Student: The target is a Rieske (2Fe-2S) protein from Streptomycetaceae, with this sequence: MTDPQWARVAELAEFGRRGKKLVTVGSERIALFAHGGEVFAFQDACVHKDRPLSRGTLLNGRVVCPGHQWAFDLRTGQAEDRAECQPTYPVRVEDGQVWVLVRQPAASASASSASAAPSALPAADLVQE

The starting binder is this nanobody: EVQLQESGGGLVQAGGSLRLSCAASGRTSNIKIVGWFRQAPGKEREFVAEISWHGDRTYYADSVKGRFTISRDNAKNTVYLQMNSLKPEDTAVYYCAAFATGIGGVEYWGQGTQVTVSS

The two are predicted to dock like this:
């Protein structure tokens, strides 16, 4: 298991009218959804029955799984009327590029600490590149 | 914007325990993950543990598995790191970090809290 790192996964323009994409980073399959000028990222395998959430339906701020139609809050991943929560990922949109915070396999881990803040002290400093 | 305030650091003997707290305030609705990182003198900052802001997904660095537990109290917007069986090599400044969805400014960091483990 490695440190989480930001990975560029798509251009914002790629979403077009469909508003959904499946991307893969290492072994992570990630469903992306564009809605309301924002991009959201989910583990593609639905927590209920592993159906691909990327083939689901966006409806009223929810993603509806194509299998047994569990609905997940787009912002939080919380399953409607259930205790379960679909795993989500932080998303950054910068210069028309979509970045997702993911983990990399240890053998391919870079020495660069893209997800790490600068060395301590001014705590509010954020890496924006 | 999100502010993070760490507490709970201090001096402890090897084998002892400490609990760190990270209280989040501000616009917390876009937070996806809160994590703990540490930096020992002369070393690069390293990942310790993380927890999803919603749900119960956790991850730990191999060096702390079985000894450290990350948890969350939703009512207080606070994430905890319970550190048991502490070793001198756990000595470091511990930082809380929040990773959110957004455009620019999506990582927020606390100012750090010192943990010192004496042998």
């Amino acid at each position: 298991m490695t440190d989480p790192q930001w990975a560029r996964v798509a251009e914002l323009a790629e979403f077009g009218r469909r508003g959904k994409k499946l991307v893969t980073v290492g072994s992570e399959r990630i469903a992306l959804f564009a809605h309301g000028g924002e991009v959201f990222a989910f583990q593609d395998a639905c927590v209920h029955k592993d159906r691909p959430l990327s083939r689901g339906t966006l409806l009223n701020g929810r993603v509806v799984c194509p299998g047994h139609q569990w609905a997940f809050d787009l912002r939080t991943g919380q399953a409607e009327d259930r205790a379960e929560c679909q795993p989500t990922y932080p998303v950054r949109v910068e210069d028309g590029q979509v970045w997702v915070l993911v983990r990399q396999p240890a053998a391919s881990a870079s020495a660069s600490s893209a997800s790490a803040a600068p060395s301590a002290l001014p705590a509010a400093d954020l890496v924006q590149e | 914007e999100v502010q993070l305030q760490e507490s709970g650091g201090g001096l402890v003997q090897a084998g002892g325990s400490l609990r760190l707290s990270c209280a989040a305030s501000g616009r917390t609705s876009n937070i996806k993950i809160v994590g703990w990182f540490r930096q020992a003198p002369g070393k690069e900052r390293e990942f310790v543990a993380e927890i999803s802001w919603h749900g119960d997904r956790t991850y730990y660095a191999d060096s702390v598995k079985g000894r450290f537990t990350i948890s969350r109290d939703n009512a207080k917007n606070t994430v905890y790191l319970q550190m048991n069986s502490l070793k001198p090599e756990d000595t470091a400044v511990y930082y809380c970090a929040a990773f959110a969805t957004g455009i620019g400014g999506v990582e927020y960091w606390g100012q750090g809290t010192q943990v010192t483990v004496s042998s």

Tutor: All the structures and outcomes we discuss are computed predictions, not laboratory measurements.

Student: Numbering sequentially along each chain, the first step puts tryptophan in place of the binder's Glu107, a CDR3 residue that lies against the target's Trp6 and hydrogen-bonds to it. What happens?

Tutor: It scores far below the starting design, and the binder can no longer be placed reliably. Losing the hydrogen bond, adding bulk, or both could be responsible.

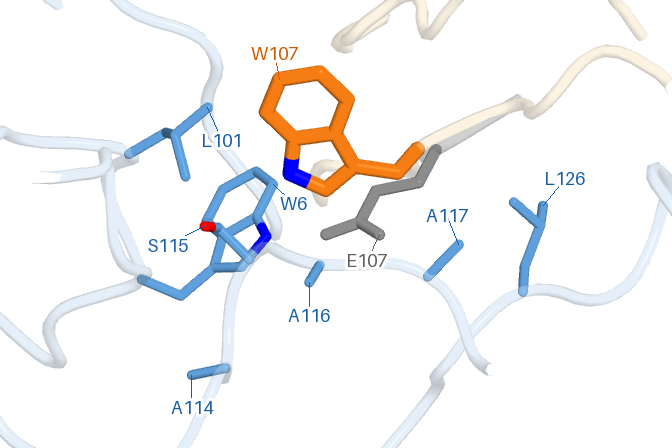
Tryptophan (orange) in place of Glu107 (gray) is overlaid on the earlier pose, with target residues including Trp6 and Leu101 in blue. Dashes in these pictures mark polar contacts in a single prediction; some don't hold up in repeat predictions, and the text doesn't count them.

Student: What about aspartate in place of Glu107, facing that same Trp6?

Tutor: The predicted effect is strongly negative, so glutamate stays. The placement is again uncertain. Aspartate keeps the charge but is one carbon shorter, which suggests that reaching Trp6 matters.

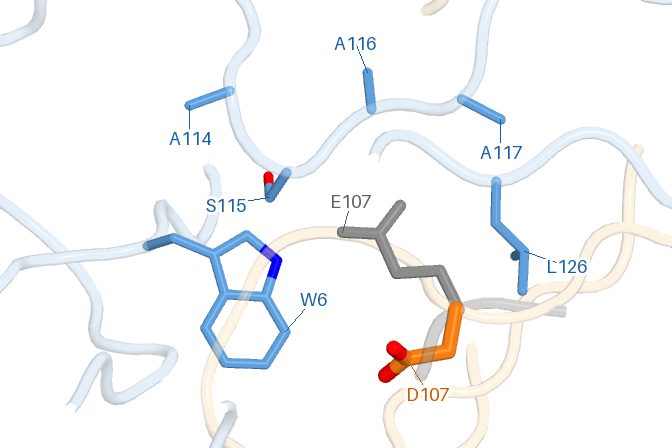
Aspartate in place of Glu107 is overlaid on the earlier pose, near the target's Trp6.

Student: Val106 in CDR3 touches the target's Trp6 and Arg92. How does threonine do in its place?

Tutor: It scores above the start and becomes the best design so far. Threonine keeps both contacts and adds a hydrogen bond to Arg92. It probably suits this partly polar spot by combining valine's branched shape with a hydroxyl.

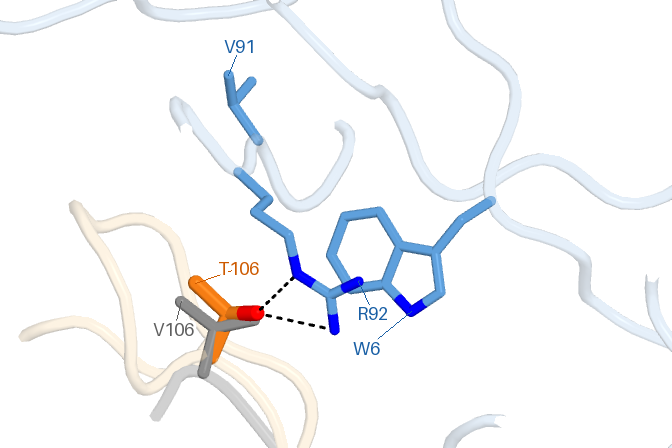
Threonine in place of Val106 is shown with the target's Trp6, Val91 and Arg92.

Student: And arginine in place of CDR3's Ile103, which only grazes the target's Gly37 and Val93?

Tutor: That scores far below the best design so far and is dropped. No dependable arrangement emerges. Such light contacts don't explain the loss, though a long, charged side chain may be hard to accommodate there.

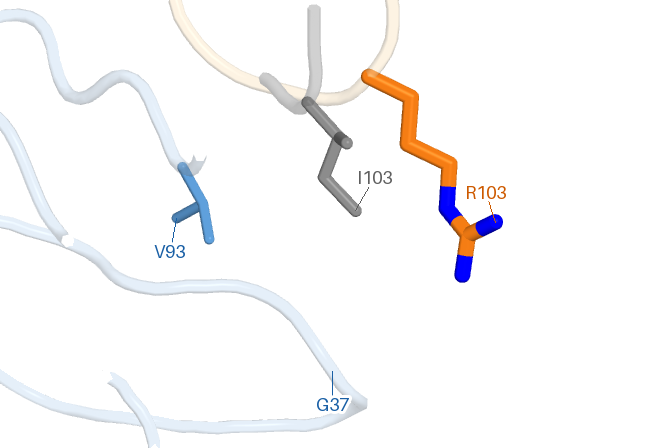
Arginine in place of Ile103 is shown with the target's Gly37 and Val93.

Student: In CDR1, Lys32 hydrogen-bonds to the backbone of the target's Arg75 and rests against Tyr89 and Pro90. What does asparagine do in its place?

Tutor: The predicted effect is positive, and the mutation is carried forward. Asparagine still touches Tyr89 and Pro90 but hydrogen-bonds to the target's Thr88 instead. The binder shifts, its Ile103 meeting the target's Glu38 and its Trp109 leaving Pro122. The shorter, neutral amide may let it settle more comfortably.

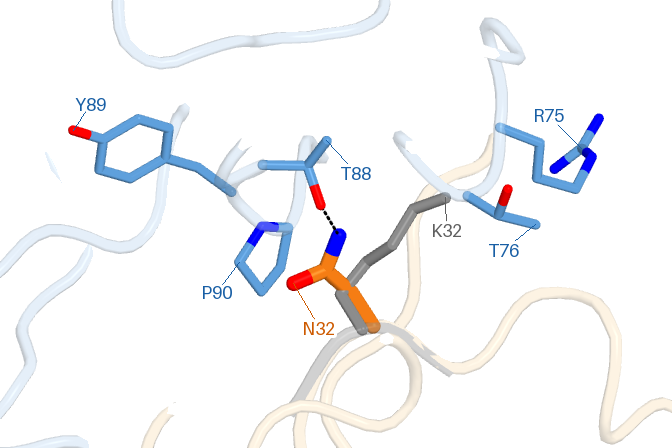
Asparagine in place of Lys32 appears with the target's Arg75, Thr88, Tyr89 and Pro90.

Student: Next is serine in place of Ala100, a CDR3 residue in faint contact with the target's Trp6, Pro90 and Val91.

Tutor: It scores about level with the best design so far, so alanine remains. Serine's contacts are just as faint, although the binder's Thr101 now leans on Val91. The hydroxyl seems to find no useful partner.

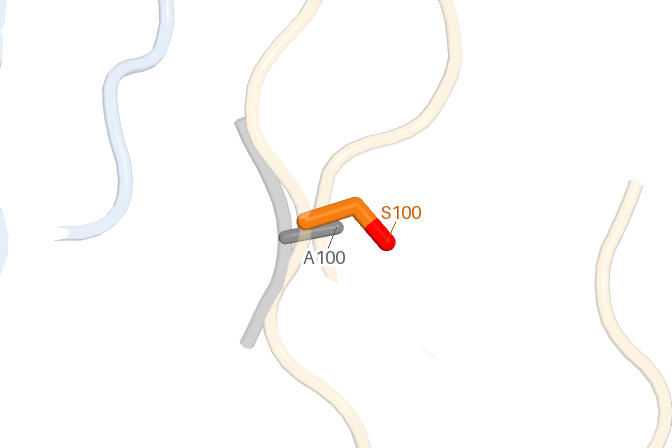
Serine in place of Ala100 is shown, with no target residue close enough to draw.

Student: Gly105 in CDR3 has no lasting contact with the target. What comes of proline in its place?

Tutor: This scores above the best design so far and is kept. Proline makes no lasting contact either, but the binder's Gly102 and Gly104 gain backbone hydrogen bonds with the target's Val93. The binder's Phe99 also reaches the target's Trp6, while Thr106 leaves it. Proline restricts the backbone, so it plausibly holds the loop in a shape that pairs with the target's strand.

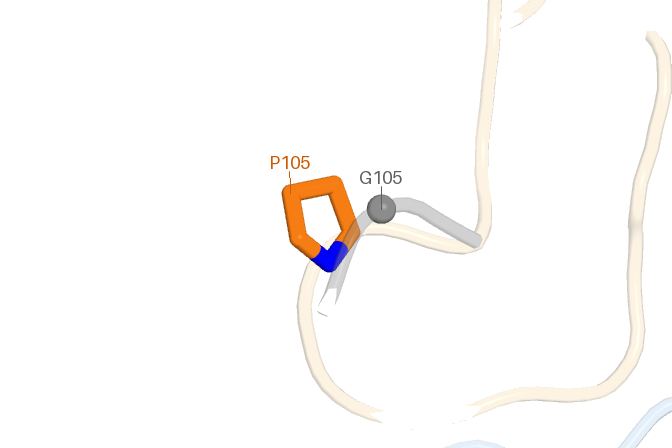
Proline in place of Gly105 is shown, with no target residue near enough to include.

Student: CDR2's Arg57 touches the target's Pro87 and hydrogen-bonds to the backbone of Thr88. What if phenylalanine takes its place?

Tutor: The predicted effect is roughly neutral, and arginine is retained. The ring lies along the target's Cys85, Gln86 and Pro87, and some contacts elsewhere rearrange. Broader packing may offset the lost hydrogen bond.

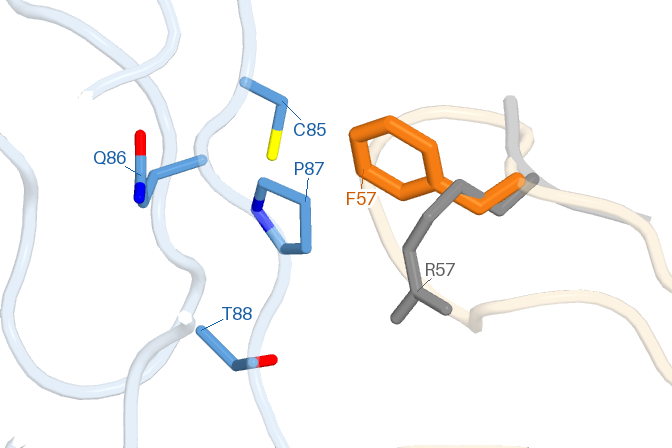
Phenylalanine in place of Arg57 appears with the target's Cys85, Gln86, Pro87 and Thr88.

Student: How about tryptophan in place of CDR3's Phe99, which sits against the target's Trp6, Pro90 and Leu101?

Tutor: It scores far below the best design so far. Tryptophan touches the same residues, but the binder's framework residue Phe47 loses the target's Asp3 and Pro4. Perhaps the larger ring props that part of the interface apart.

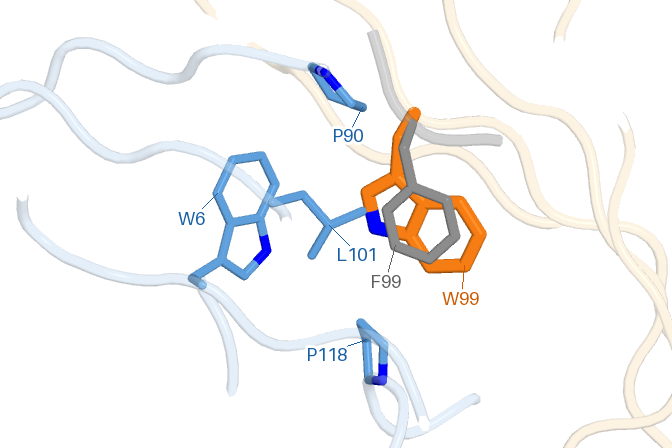
Tryptophan in place of Phe99 is shown with the target's Trp6, Pro90 and Leu101.

Student: The binder's Thr106 now rests on the target's Arg92. What does tyrosine do in its place?

Tutor: It has a large negative predicted effect. The binder finds no convincing position, possibly because the ring needs more room than this site offers.

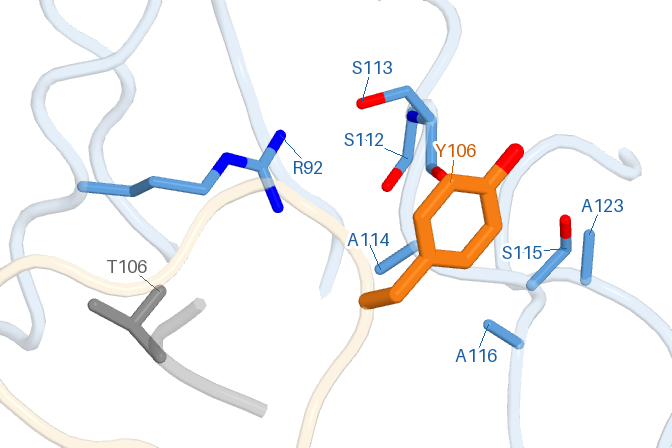
Tyrosine in place of Thr106 is overlaid on the earlier pose, with target residues including Arg92, Ser112 and Ala123.

Student: The binder's Asn32 hydrogen-bonds to the target's Thr88 and touches Tyr89 and Pro90. What happens with lysine back in its place?

Tutor: That scores below the best design so far, so asparagine stays. Lysine recovers its bond to the backbone of the target's Arg75, but the binder's Asn30 loses its own bond to Arg75, and CDR3 loses contacts with the target's Trp6 and Gly37. Both directions of the swap suggest that the short amide fits better.

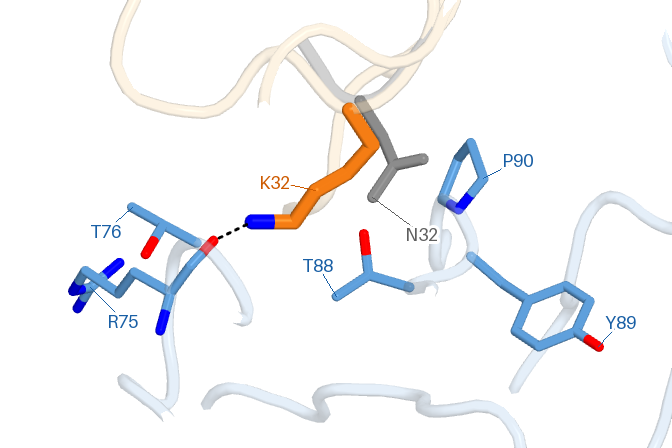
Lysine in place of Asn32 appears with the target's Arg75, Thr88, Tyr89 and Pro90.

Student: Thr101 in CDR3 touches the target's Phe40 and hydrogen-bonds to the backbone of Val91. How does valine fare in its place?

Tutor: The predicted effect is negligible, and threonine is kept. Valine nestles against the target's Phe40, Pro90 and Val91, while the binder's Ala100 and Thr106 pick up hydrogen bonds to Val91's backbone. These gains may balance the missing hydroxyl and the contacts lost by the binder's Phe99 and Ile103.

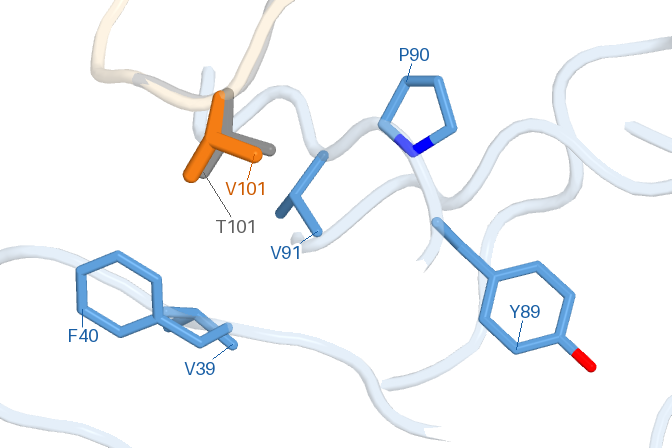
Valine in place of Thr101 is shown with target residues including Phe40, Pro90 and Val91.

Student: Its neighbor Gly102 pairs backbone to backbone with the target's Val91 and Val93. What about tryptophan in its place?

Tutor: The mutation scores far below the best design so far. The binder shifts, those hydrogen bonds disappear, and tryptophan merely brushes the target's Glu38. Such close pairing probably leaves no space for a big side chain, or needs a bend that glycine makes easily.

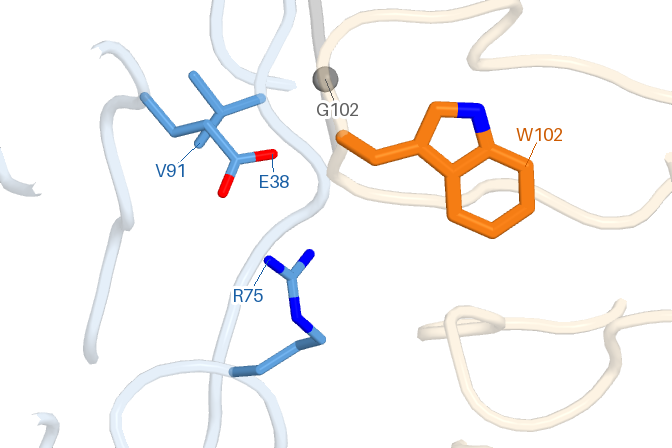
Tryptophan in place of Gly102 appears with the target's Glu38, Arg75 and Val91.

Student: And glycine in place of the binder's Thr106, which contacts the target's Arg92?

Tutor: Here the predicted effect is sharply negative, and how the binder sits becomes unclear. Removing the side chain likely costs packing and loosens the loop.

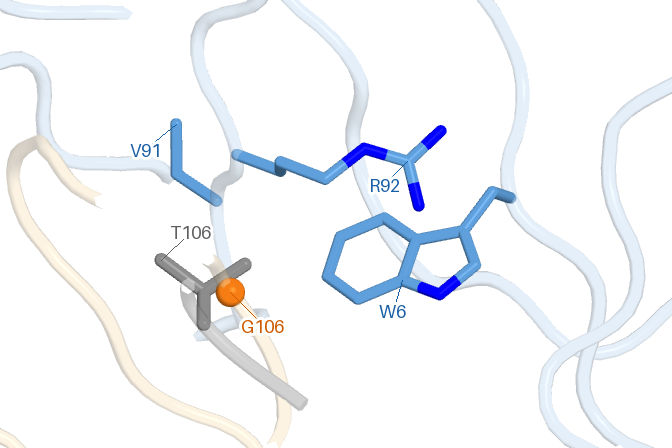
Glycine in place of Thr106 is shown with the target's Trp6, Val91 and Arg92.

Student: What does alanine do in place of Thr106, at that same Arg92 contact?

Tutor: It scores below the best design so far, though less severely than glycine. Alanine touches the target's Trp6 and Arg92, but the binder shifts and its Gly102 loses the pairing with Val91 and Val93. Taken together, the variants at 106 suggest that a compact, branched side chain keeps the loop aligned.

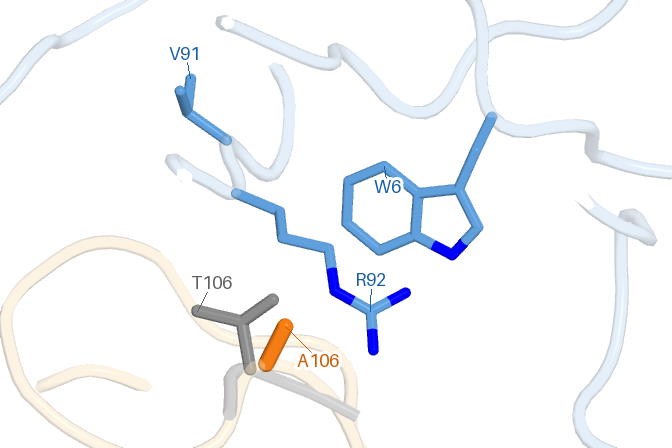
Alanine in place of Thr106 is shown with the target's Trp6, Val91 and Arg92.

Student: Which design comes out best overall?

Tutor: The one with threonine in place of Val106, asparagine in place of Lys32 and proline in place of Gly105. It scores far above the start, and its interface is predicted with confidence. Its sequence is: EVQLQESGGGLVQAGGSLRLSCAASGRTSNINIVGWFRQAPGKEREFVAEISWHGDRTYYADSVKGRFTISRDNAKNTVYLQMNSLKPEDTAVYYCAAFATGIGPTEYWGQGTQVTVSS

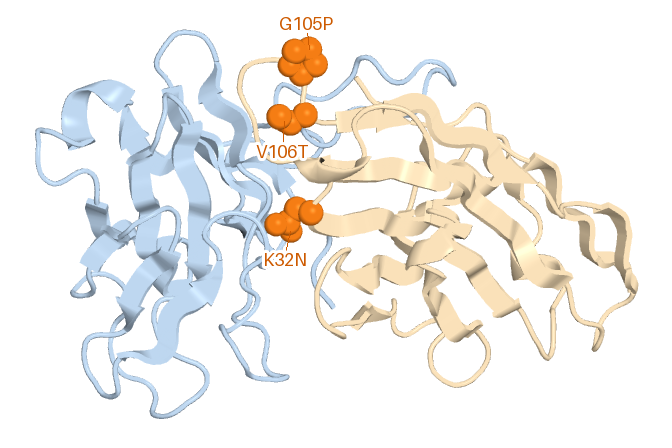
The final complex shows the target in pale blue and the binder in pale orange, with side chains that differ from the start as orange spheres.

Student: So what does this target want from a binder?

Tutor: The predictions favor a CDR3 whose backbone pairs with the target's strand at Val91 and Val93, through Gly102 and Gly104, with Pro105 apparently setting the shape. Around that, they favor phenylalanine at 99 against the target's Trp6, Pro90 and Leu101, threonine at 106 against Arg92, and glutamate at 107 reaching Trp6. In CDR1, they prefer asparagine at 32, bonded to the target's Thr88. The binder's Glu50 also forms a modelled salt bridge with the target's Arg103, though no step tests it.

Binder positions 57, 100 and 101 tolerate the mutations tried without improving. The predictions argue against tryptophan at 99, 102 or 107, arginine at 103, a shorter acid at 107, and a side chain at 106 that is either bulky or too small.